User: A phenylalanine on a strand of penicillinase repressor lies in the site this nanobody faces. How do the two proteins meet?

Target: MTRLGSLEREVMDVLWEAGAAMSVHDLVDALTDRDLAYTTVLTVVTNLHKKQFLGREKISRAYRYFPLQSREEATSQTLRQVLDASGDSTAVLMHFAKMVTPEERDVLSEHLSRARTGRPRRR

Starting nanobody: EVQVVESGGGLVQPGGSLRLSCAASGFTFSNTSFPMAWYRQAPGNQHERVAIILILGDTLYPDSVKGRFTISRDNAKNTGYLQMNSLKSEDTAVYYCARWILDSETGELLQYWGQGTQVTVSS

The two are predicted to dock like this:
């Protein structure tokens, strides 16, 4: 269902909850339940950066990593992928529309009217 | 060549407002959706990120400026903005715009900074 592997998702979860950019050392410390080597975490964040899930900033002499997307933005991209893989995204959306709350309907209505200009709307 | 240029700084009294601009050039419109951030640095301090707009438009602010600063961008003009309201003396700093731009040869998002624009809040 998701594009992220289990360890990649755990790293993203830590970064989303931190609210600040983190070094590889910071991530190793935050992932103590996994007893992970520095090089394993470095490999995971390097792959996430290459996949454009993470940006990095260089302050002083070390890279710190941060999500390029919020959790909500990344979740919506996962939803997009599920729709693309479904074979009939329109039919899936019709079923989903029956499940939306009134608040969700209002949000969708407002933002979808902006998309009528022929340009994808960003959240 | 990628260029990032900040403008709009100046001297303002406490409680005043300024709007900073960040113009970028040397890349295609397809790169305008990657994150943009504002950092500041006062003498003797480390760089502090004061606003970031993420790939799909979600914005994040540290508590020190939340509610007072607003980041935005105009992709058609390839320009970003920082609206700063209710300015305080502790907001005095050089403000830098950071852009992440995809390097077509390496596939890596590279960070670019401008020279900065001075904001001085004093009575």
């Amino acid at each position: 269902m998701t594009r992220l592997g289990s360890l990649e998702r755990e790293v993203m979860d830590v970064l989303w909850e931190a609210g600040a950019a983190m070094s590889v050392h910071d991530l190793v410390d935050a992932l103590t339940d996994r007893d992970l080597a520095y090089t394993t975490v470095l490999t995971v964040v390097t792959n996430l950066h290459k996949k454009q899930f993470l940006g990095r900033e260089k302050i002083s002499r070390a890279y710190r990593y941060f999500p390029l997307q919020s959790r909500e933005e990344a979740t919506s991209q996962t939803l997009r992928q599920v729709l693309d893989a479904s074979g009939d995204s329109t039919a899936v959306l019709m079923h989903f529309a029956k499940m939306v709350t009134p608040e969700e309907r209002d949000v969708l209505s407002e933002h979808l009217s902006r998309a009528r200009t022929g340009r994808p709307r960003r959240r | 060549e990628v260029q990032v240029v900040e403008s709009g700084g100046g001297l303002v009294q406490p409680g005043g407002s300024l709007r900073l601009s960040c113009a970028a050039s040397g890349f295609t419109f397809s790169n305008t959706s990657f994150p943009m951030a504002w950092y500041r640095q006062a003498p003797g301090n480390q760089h502090e990120r004061v606003a970031i707009i993420l790939i799909l438009g979600d914005t994040l602010y540290p508590d020190s400026v939340k509610g007072r600063f607003t980041i935005s961008r105009d992709n058609a003009k390839n320009t970003g903005y920082l609206q700063m309201n209710s300015l305080k003396s502790e907001d005095t700093a050089v403000y830098y715009c950071a852009r992440w731009i995809l390097d077509s040869e390496t596939g890596e998002l590279l960070q670019y900074w401008g020279q900065g624009t001075q904001v001085t809040v004093s009575s």

Model: That residue is the target's Phe66, and the binder's Ile52 and Trp100 rest against it. Nearby, target Leu68 touches binder Pro35, Ile55 and Leu109. CDR2 reaches the target helix carrying Glu72 and Glu73, while the binder's Arg49 and Glu108 form salt bridges with target Glu57 and Arg56, respectively. Numbering is sequential along each chain and follows no antibody scheme.

All structures here are predicted, and each binding verdict is computed from them rather than measured. Every round compares a replacement in the binder with the parent, the best design so far.

User: What does Asp58Ile do in CDR2?

Model: Predicted affinity decreases sharply. Binder Asp58 hydrogen-bonds to target Ser70 and lies against Ser70 and Glu73, with a backbone hydrogen bond to the latter. Isoleucine removes a negative charge near the target's Glu72 and Glu73, but its side chain cannot hydrogen-bond, which may be the greater cost. The variant has no reliable placement, so its contacts are unknown.

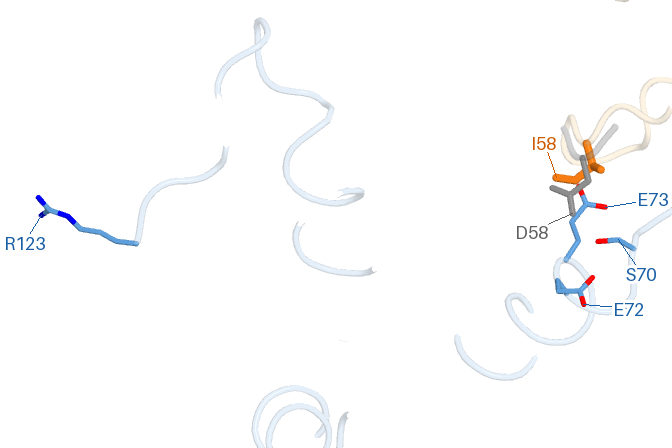
Asp58Ile, with the old side chain gray, the new one orange, and target Ser70, Glu72, Glu73 and Arg123 blue. These views use one predicted model apiece and draw its polar contacts as dashes; some don't hold up in repeat predictions, and the text doesn't count them.

User: And Trp100Phe in CDR3?

Model: It is inferior to the parent by the score. Trp100 leans on target Phe66 and donates a hydrogen bond to the backbone of target Arg56. Phenylalanine is aromatic but lacks the indole NH, a plausible cause, although this complex is too uncertain to inspect.

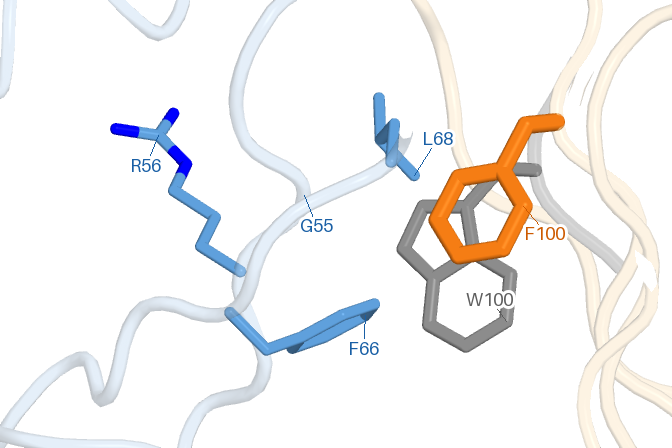
Trp100Phe beside target Gly55, Arg56, Phe66 and Leu68.

User: How does Leu109Phe fare, further along CDR3?

Model: It greatly underperforms in silico. Binder Leu109 makes a nonpolar contact with target Leu68. A broad, rigid ring may fit that spot poorly, but no dependable arrangement emerges to confirm it.

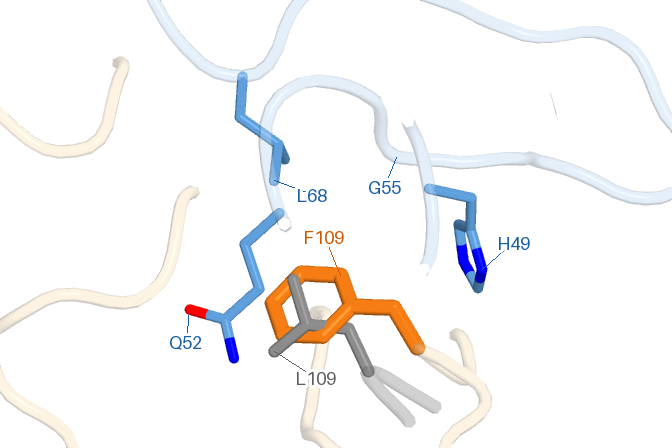
Leu109Phe laid onto the parent's pose, with target His49, Gln52, Gly55 and Leu68.

User: What about Leu102Tyr in the same loop?

Model: This replacement is predicted to improve binding, and the variant becomes the parent. Leucine and tyrosine both only graze target Gln52, and elsewhere the salt bridge from binder Arg49 to target Glu57 disappears. Tyrosine may suit a partly exposed position better, but the contacts do not explain the gain.

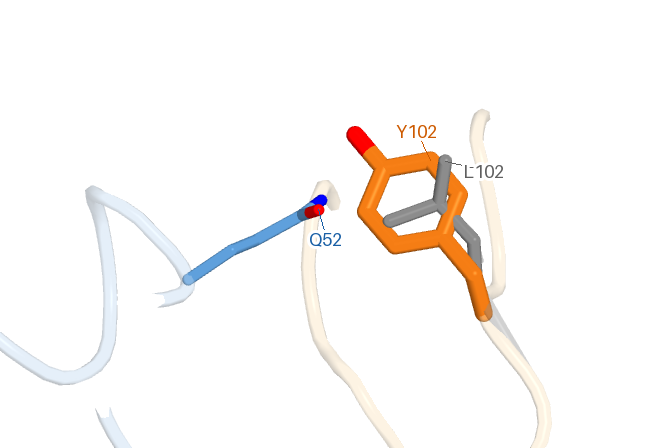
Leu102Tyr next to target Gln52.

User: With Tyr102 in place, what follows from Asp58Tyr?

Model: The variant is far inferior by the score, and its position on the target is unresolved. Aspartate fits closely against target Ser70 and Glu73. Tyrosine can hydrogen-bond too, but its hydroxyl sits at the end of a bulky ring, probably too far out to serve Ser70.

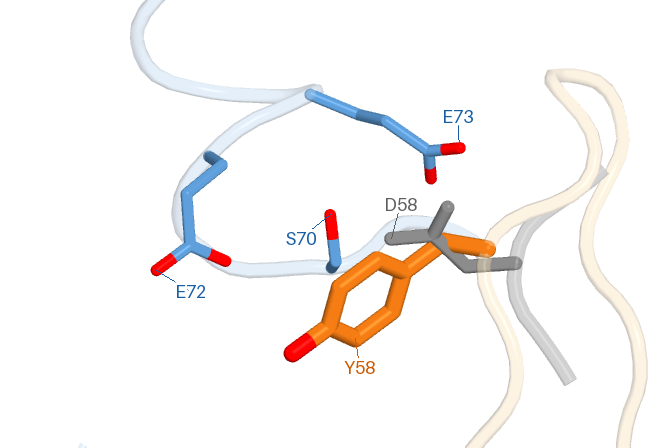
Asp58Tyr with target Ser70, Glu72 and Glu73.

User: What happens with Trp100Asp?

Model: Predicted affinity decreases steeply, and no trustworthy complex results. Aspartate has neither a ring to cover target Phe66 nor a donor for the backbone of target Arg56. It would also bring negative charge toward target Glu57, possibly a further penalty.

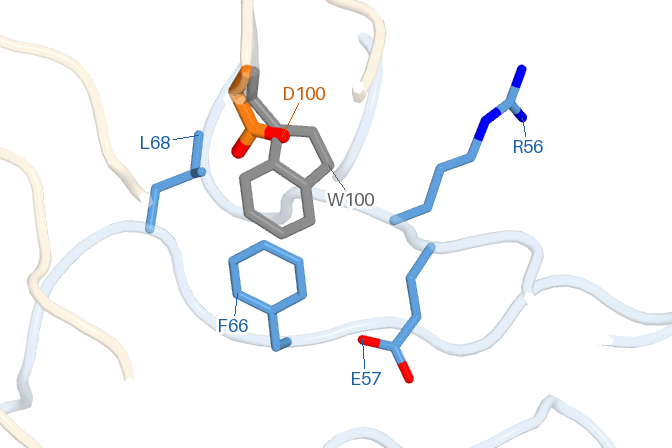
Trp100Asp superposed on the parent's pose, with target Arg56, Glu57, Phe66 and Leu68.

User: And Trp100Tyr?

Model: It is predicted to impair binding severely. Tyrosine offers both a ring and a donor, but spaces them differently from tryptophan, so it may be unable to engage the target's Phe66 and Arg56 backbone together. Its placement is too doubtful in this round to tell.

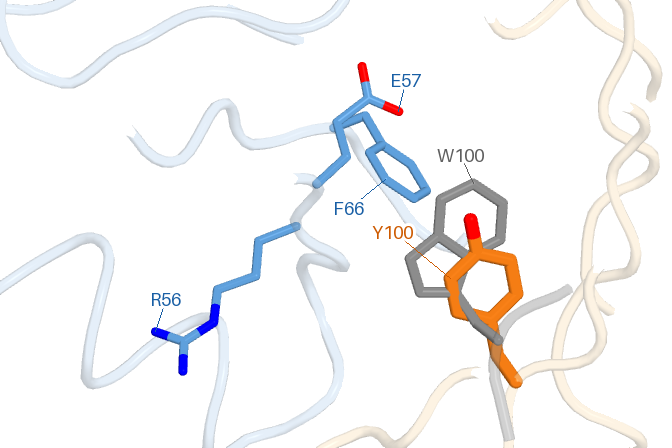
Trp100Tyr near target Arg56, Glu57 and Phe66.

User: Back in CDR2, how does Leu56Gln compare?

Model: It underperforms the parent in silico by a wide margin. Binder Leu56 lies along Glu73 and Gln77 of the target helix and makes a backbone hydrogen bond to Glu73. Even these polar residues have carbon stretches that leucine can cover. Glutamine probably does that less well, though its own contacts cannot be assigned reliably.

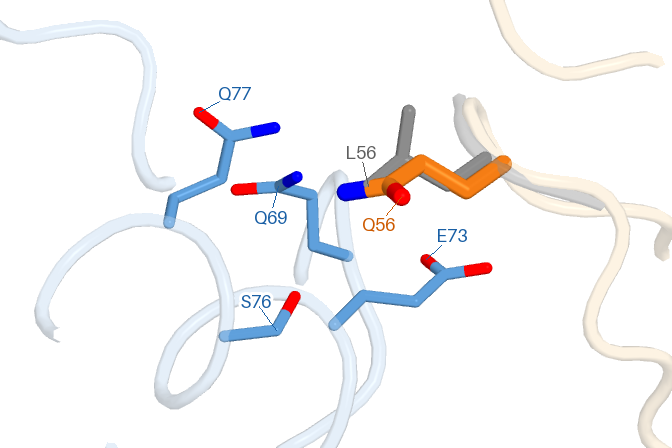
Leu56Gln alongside target Gln69, Glu73, Ser76 and Gln77.

User: What is the result of Leu109Lys?

Model: There is a large decrease in predicted affinity, with no settled binding geometry. Lysine puts a positive charge where leucine meets target Leu68. Partly burying that charge without a partner could be costly.

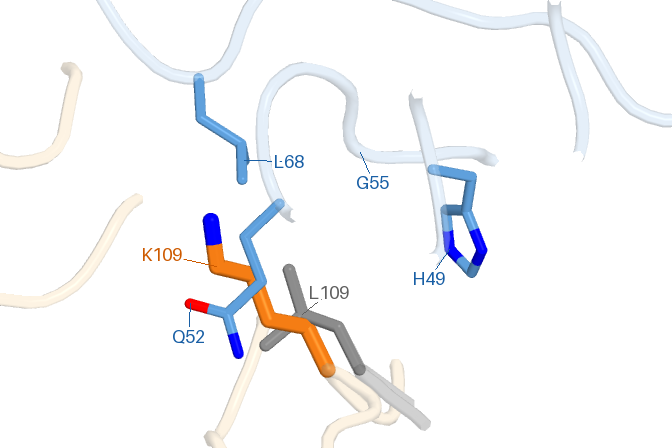
Leu109Lys overlaid on the parent's pose, with target His49, Gln52, Gly55 and Leu68.

User: How about Trp100Ser?

Model: By the score, it is greatly inferior. Serine is probably too short either to cover target Phe66 or to reach the backbone of target Arg56, both of which tryptophan does. The prediction offers no credible contacts to check.

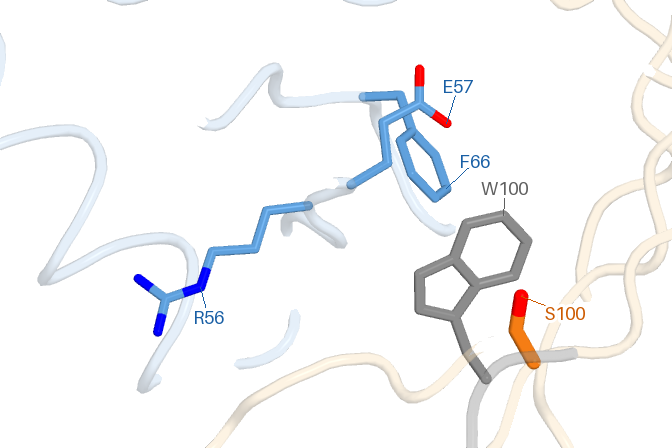
Trp100Ser with target Arg56, Glu57 and Phe66.

User: What does Leu60Gln do in CDR2?

Model: Predicted affinity increases, so the parent now carries Leu60Gln+Leu102Tyr. Either side chain only brushes Gly19, in a target loop. A polar amide may be more comfortable than leucine at this edge of the interface, but the contacts give no clear reason.

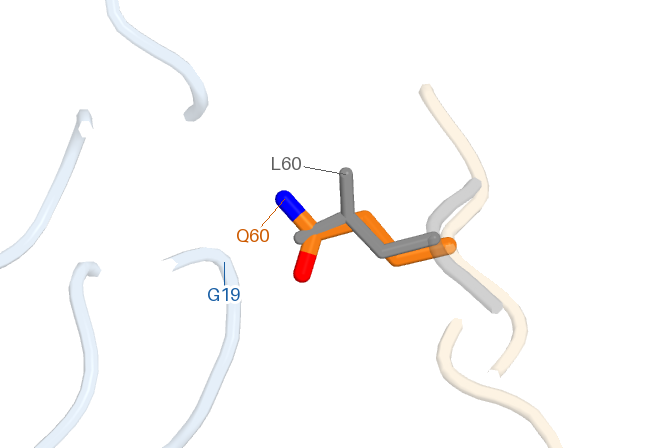
Leu60Gln beside target Gly19.

User: On that parent, what about Leu56Gly?

Model: It underperforms in silico. Leucine's packing against target Glu73 and Gln77 and its backbone hydrogen bond give way to a faint touch on Glu73. Glycine may also loosen the loop. Together with the glutamine result, this suggests that a substantial nonpolar side chain suits the position.

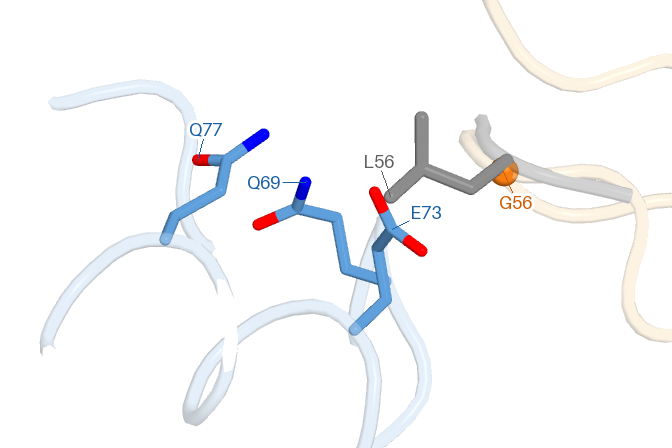
Leu56Gly near target Gln69, Glu73 and Gln77.

User: And Asp58Ser?

Model: This one is predicted to impair binding strongly. Serine keeps the packing and backbone hydrogen bond with target Glu73 but loses the contacts with target Ser70. Its neighbours change too: binder Leu54 leaves target Ser70 and gains target Phe66, binder Gln60 settles against target Gly19, and binder Leu56 loses its backbone bond to Glu73. Aspartate's bond to Ser70 therefore seems to position the loop, outweighing any repulsion from the nearby glutamates.

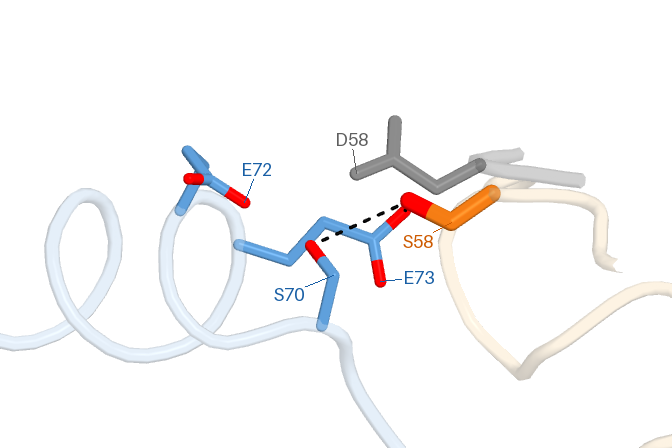
Asp58Ser facing target Ser70, Glu72 and Glu73.

User: How does Trp100Tyr behave now that Gln60 is present?

Model: It is inferior by the score, though less drastically than before. This time the contacts can be read: tyrosine still rests on target Phe66, but the hydrogen bond to the backbone of target Arg56 is gone. That supports the idea that the donor's position matters.

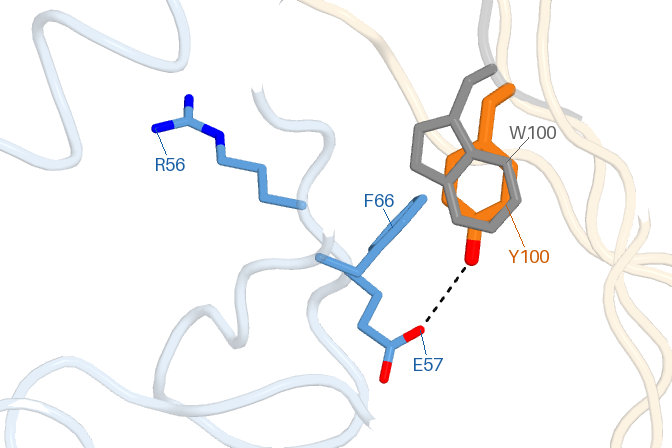
Trp100Tyr among target Arg56, Glu57 and Phe66.

User: And Trp100Phe on this same parent?

Model: Predicted affinity decreases greatly. Phenylalanine likewise keeps the contact with target Phe66 and lacks the bond to target Arg56. The two smaller aromatics swap order between parents, so neither is clearly preferable. Both consistently trail tryptophan, whose hydrogen bond and larger ring system may each contribute.

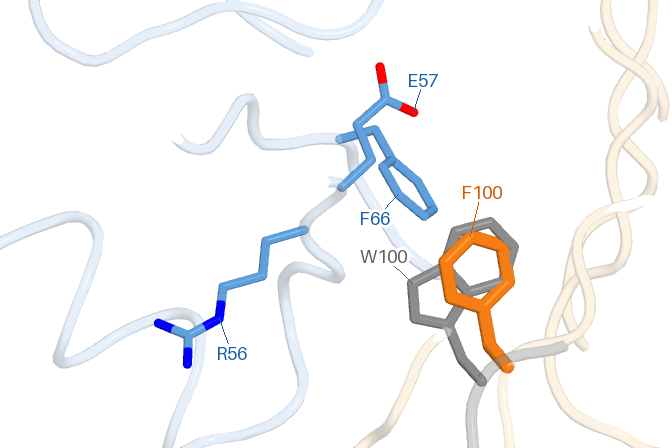
Trp100Phe with target Arg56, Glu57 and Phe66.

User: What comes of Asp58Lys?

Model: It underperforms heavily in silico and cannot be placed with confidence. A positive charge might look complementary to target Glu72 and Glu73, but lysine is long and cannot accept a hydrogen bond from target Ser70 as aspartate can. Local fit appears to count for more than charge here.

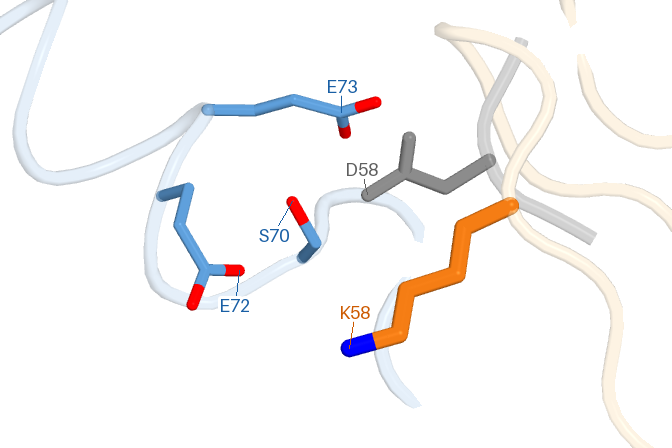
Asp58Lys beside target Ser70, Glu72 and Glu73.

User: What does Leu109Gln do?

Model: Predicted affinity is essentially unchanged, and the parent keeps leucine. Glutamine gives up target Leu68, lies against target His49, and hydrogen-bonds to target Gln52 and the backbone of the target's Leu54. Meanwhile, binder Glu108 loses its salt bridge with target Arg56. The gains and losses seem to cancel, so new hydrogen bonds need not mean a better design.

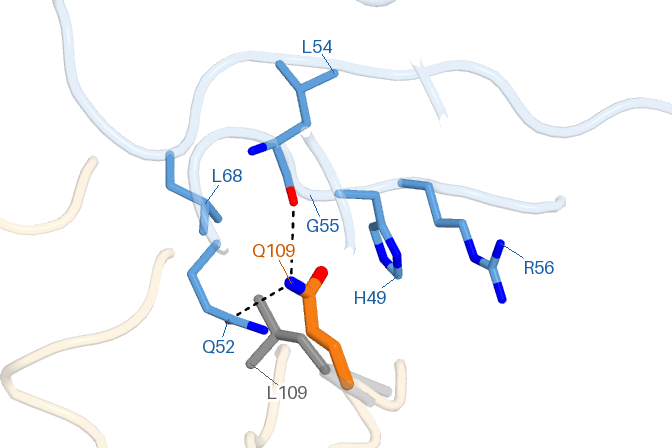
Leu109Gln with target His49, Gln52, Leu54, Gly55, Arg56 and Leu68.

User: Which design ranks highest overall?

Model: Leu60Gln+Leu102Tyr does, and it is far superior to the start by the score, with moderate confidence in its modelled interface.

Its sequence is: EVQVVESGGGLVQPGGSLRLSCAASGFTFSNTSFPMAWYRQAPGNQHERVAIILILGDTQYPDSVKGRFTISRDNAKNTGYLQMNSLKSEDTAVYYCARWIYDSETGELLQYWGQGTQVTVSS

Both replacements are peripheral, and each outperforms its own parent in silico. Contacts absent from the starting model include a backbone-to-backbone hydrogen bond between binder Ile55 and target Leu68, a bond from binder Gln111 to the backbone of target Lys58, and packing of binder Tyr39 and His47 against target Ile59. These cannot be credited to either replacement alone.

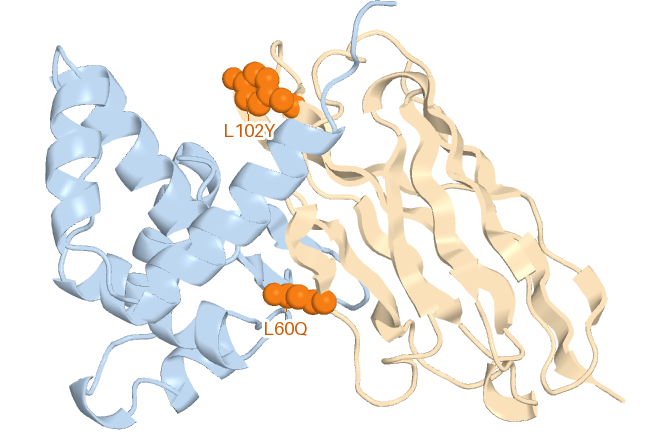
The final complex, with the target pale blue, the binder pale orange, and the Leu60Gln+Leu102Tyr side chains as orange spheres.

User: So what does this target want from a binder?

Model: The predictions favor tryptophan at binder position 100, covering target Phe66 while bonding to the backbone of target Arg56. In CDR2 they favor aspartate at 58, bonded to target Ser70 despite the acidic neighbours, and leucine at 56 along the target helix. Binder position 109 takes leucine against target Leu68, or glutamine with different partners, about equally well. At the rim, glutamine at 60 and tyrosine at 102 rank above leucine, for reasons the contacts leave open.

The predictions argue against smaller aromatics or short polar residues at 100, against isoleucine, tyrosine, serine or lysine at 58, against glutamine or glycine at 56, and against phenylalanine or lysine at 109.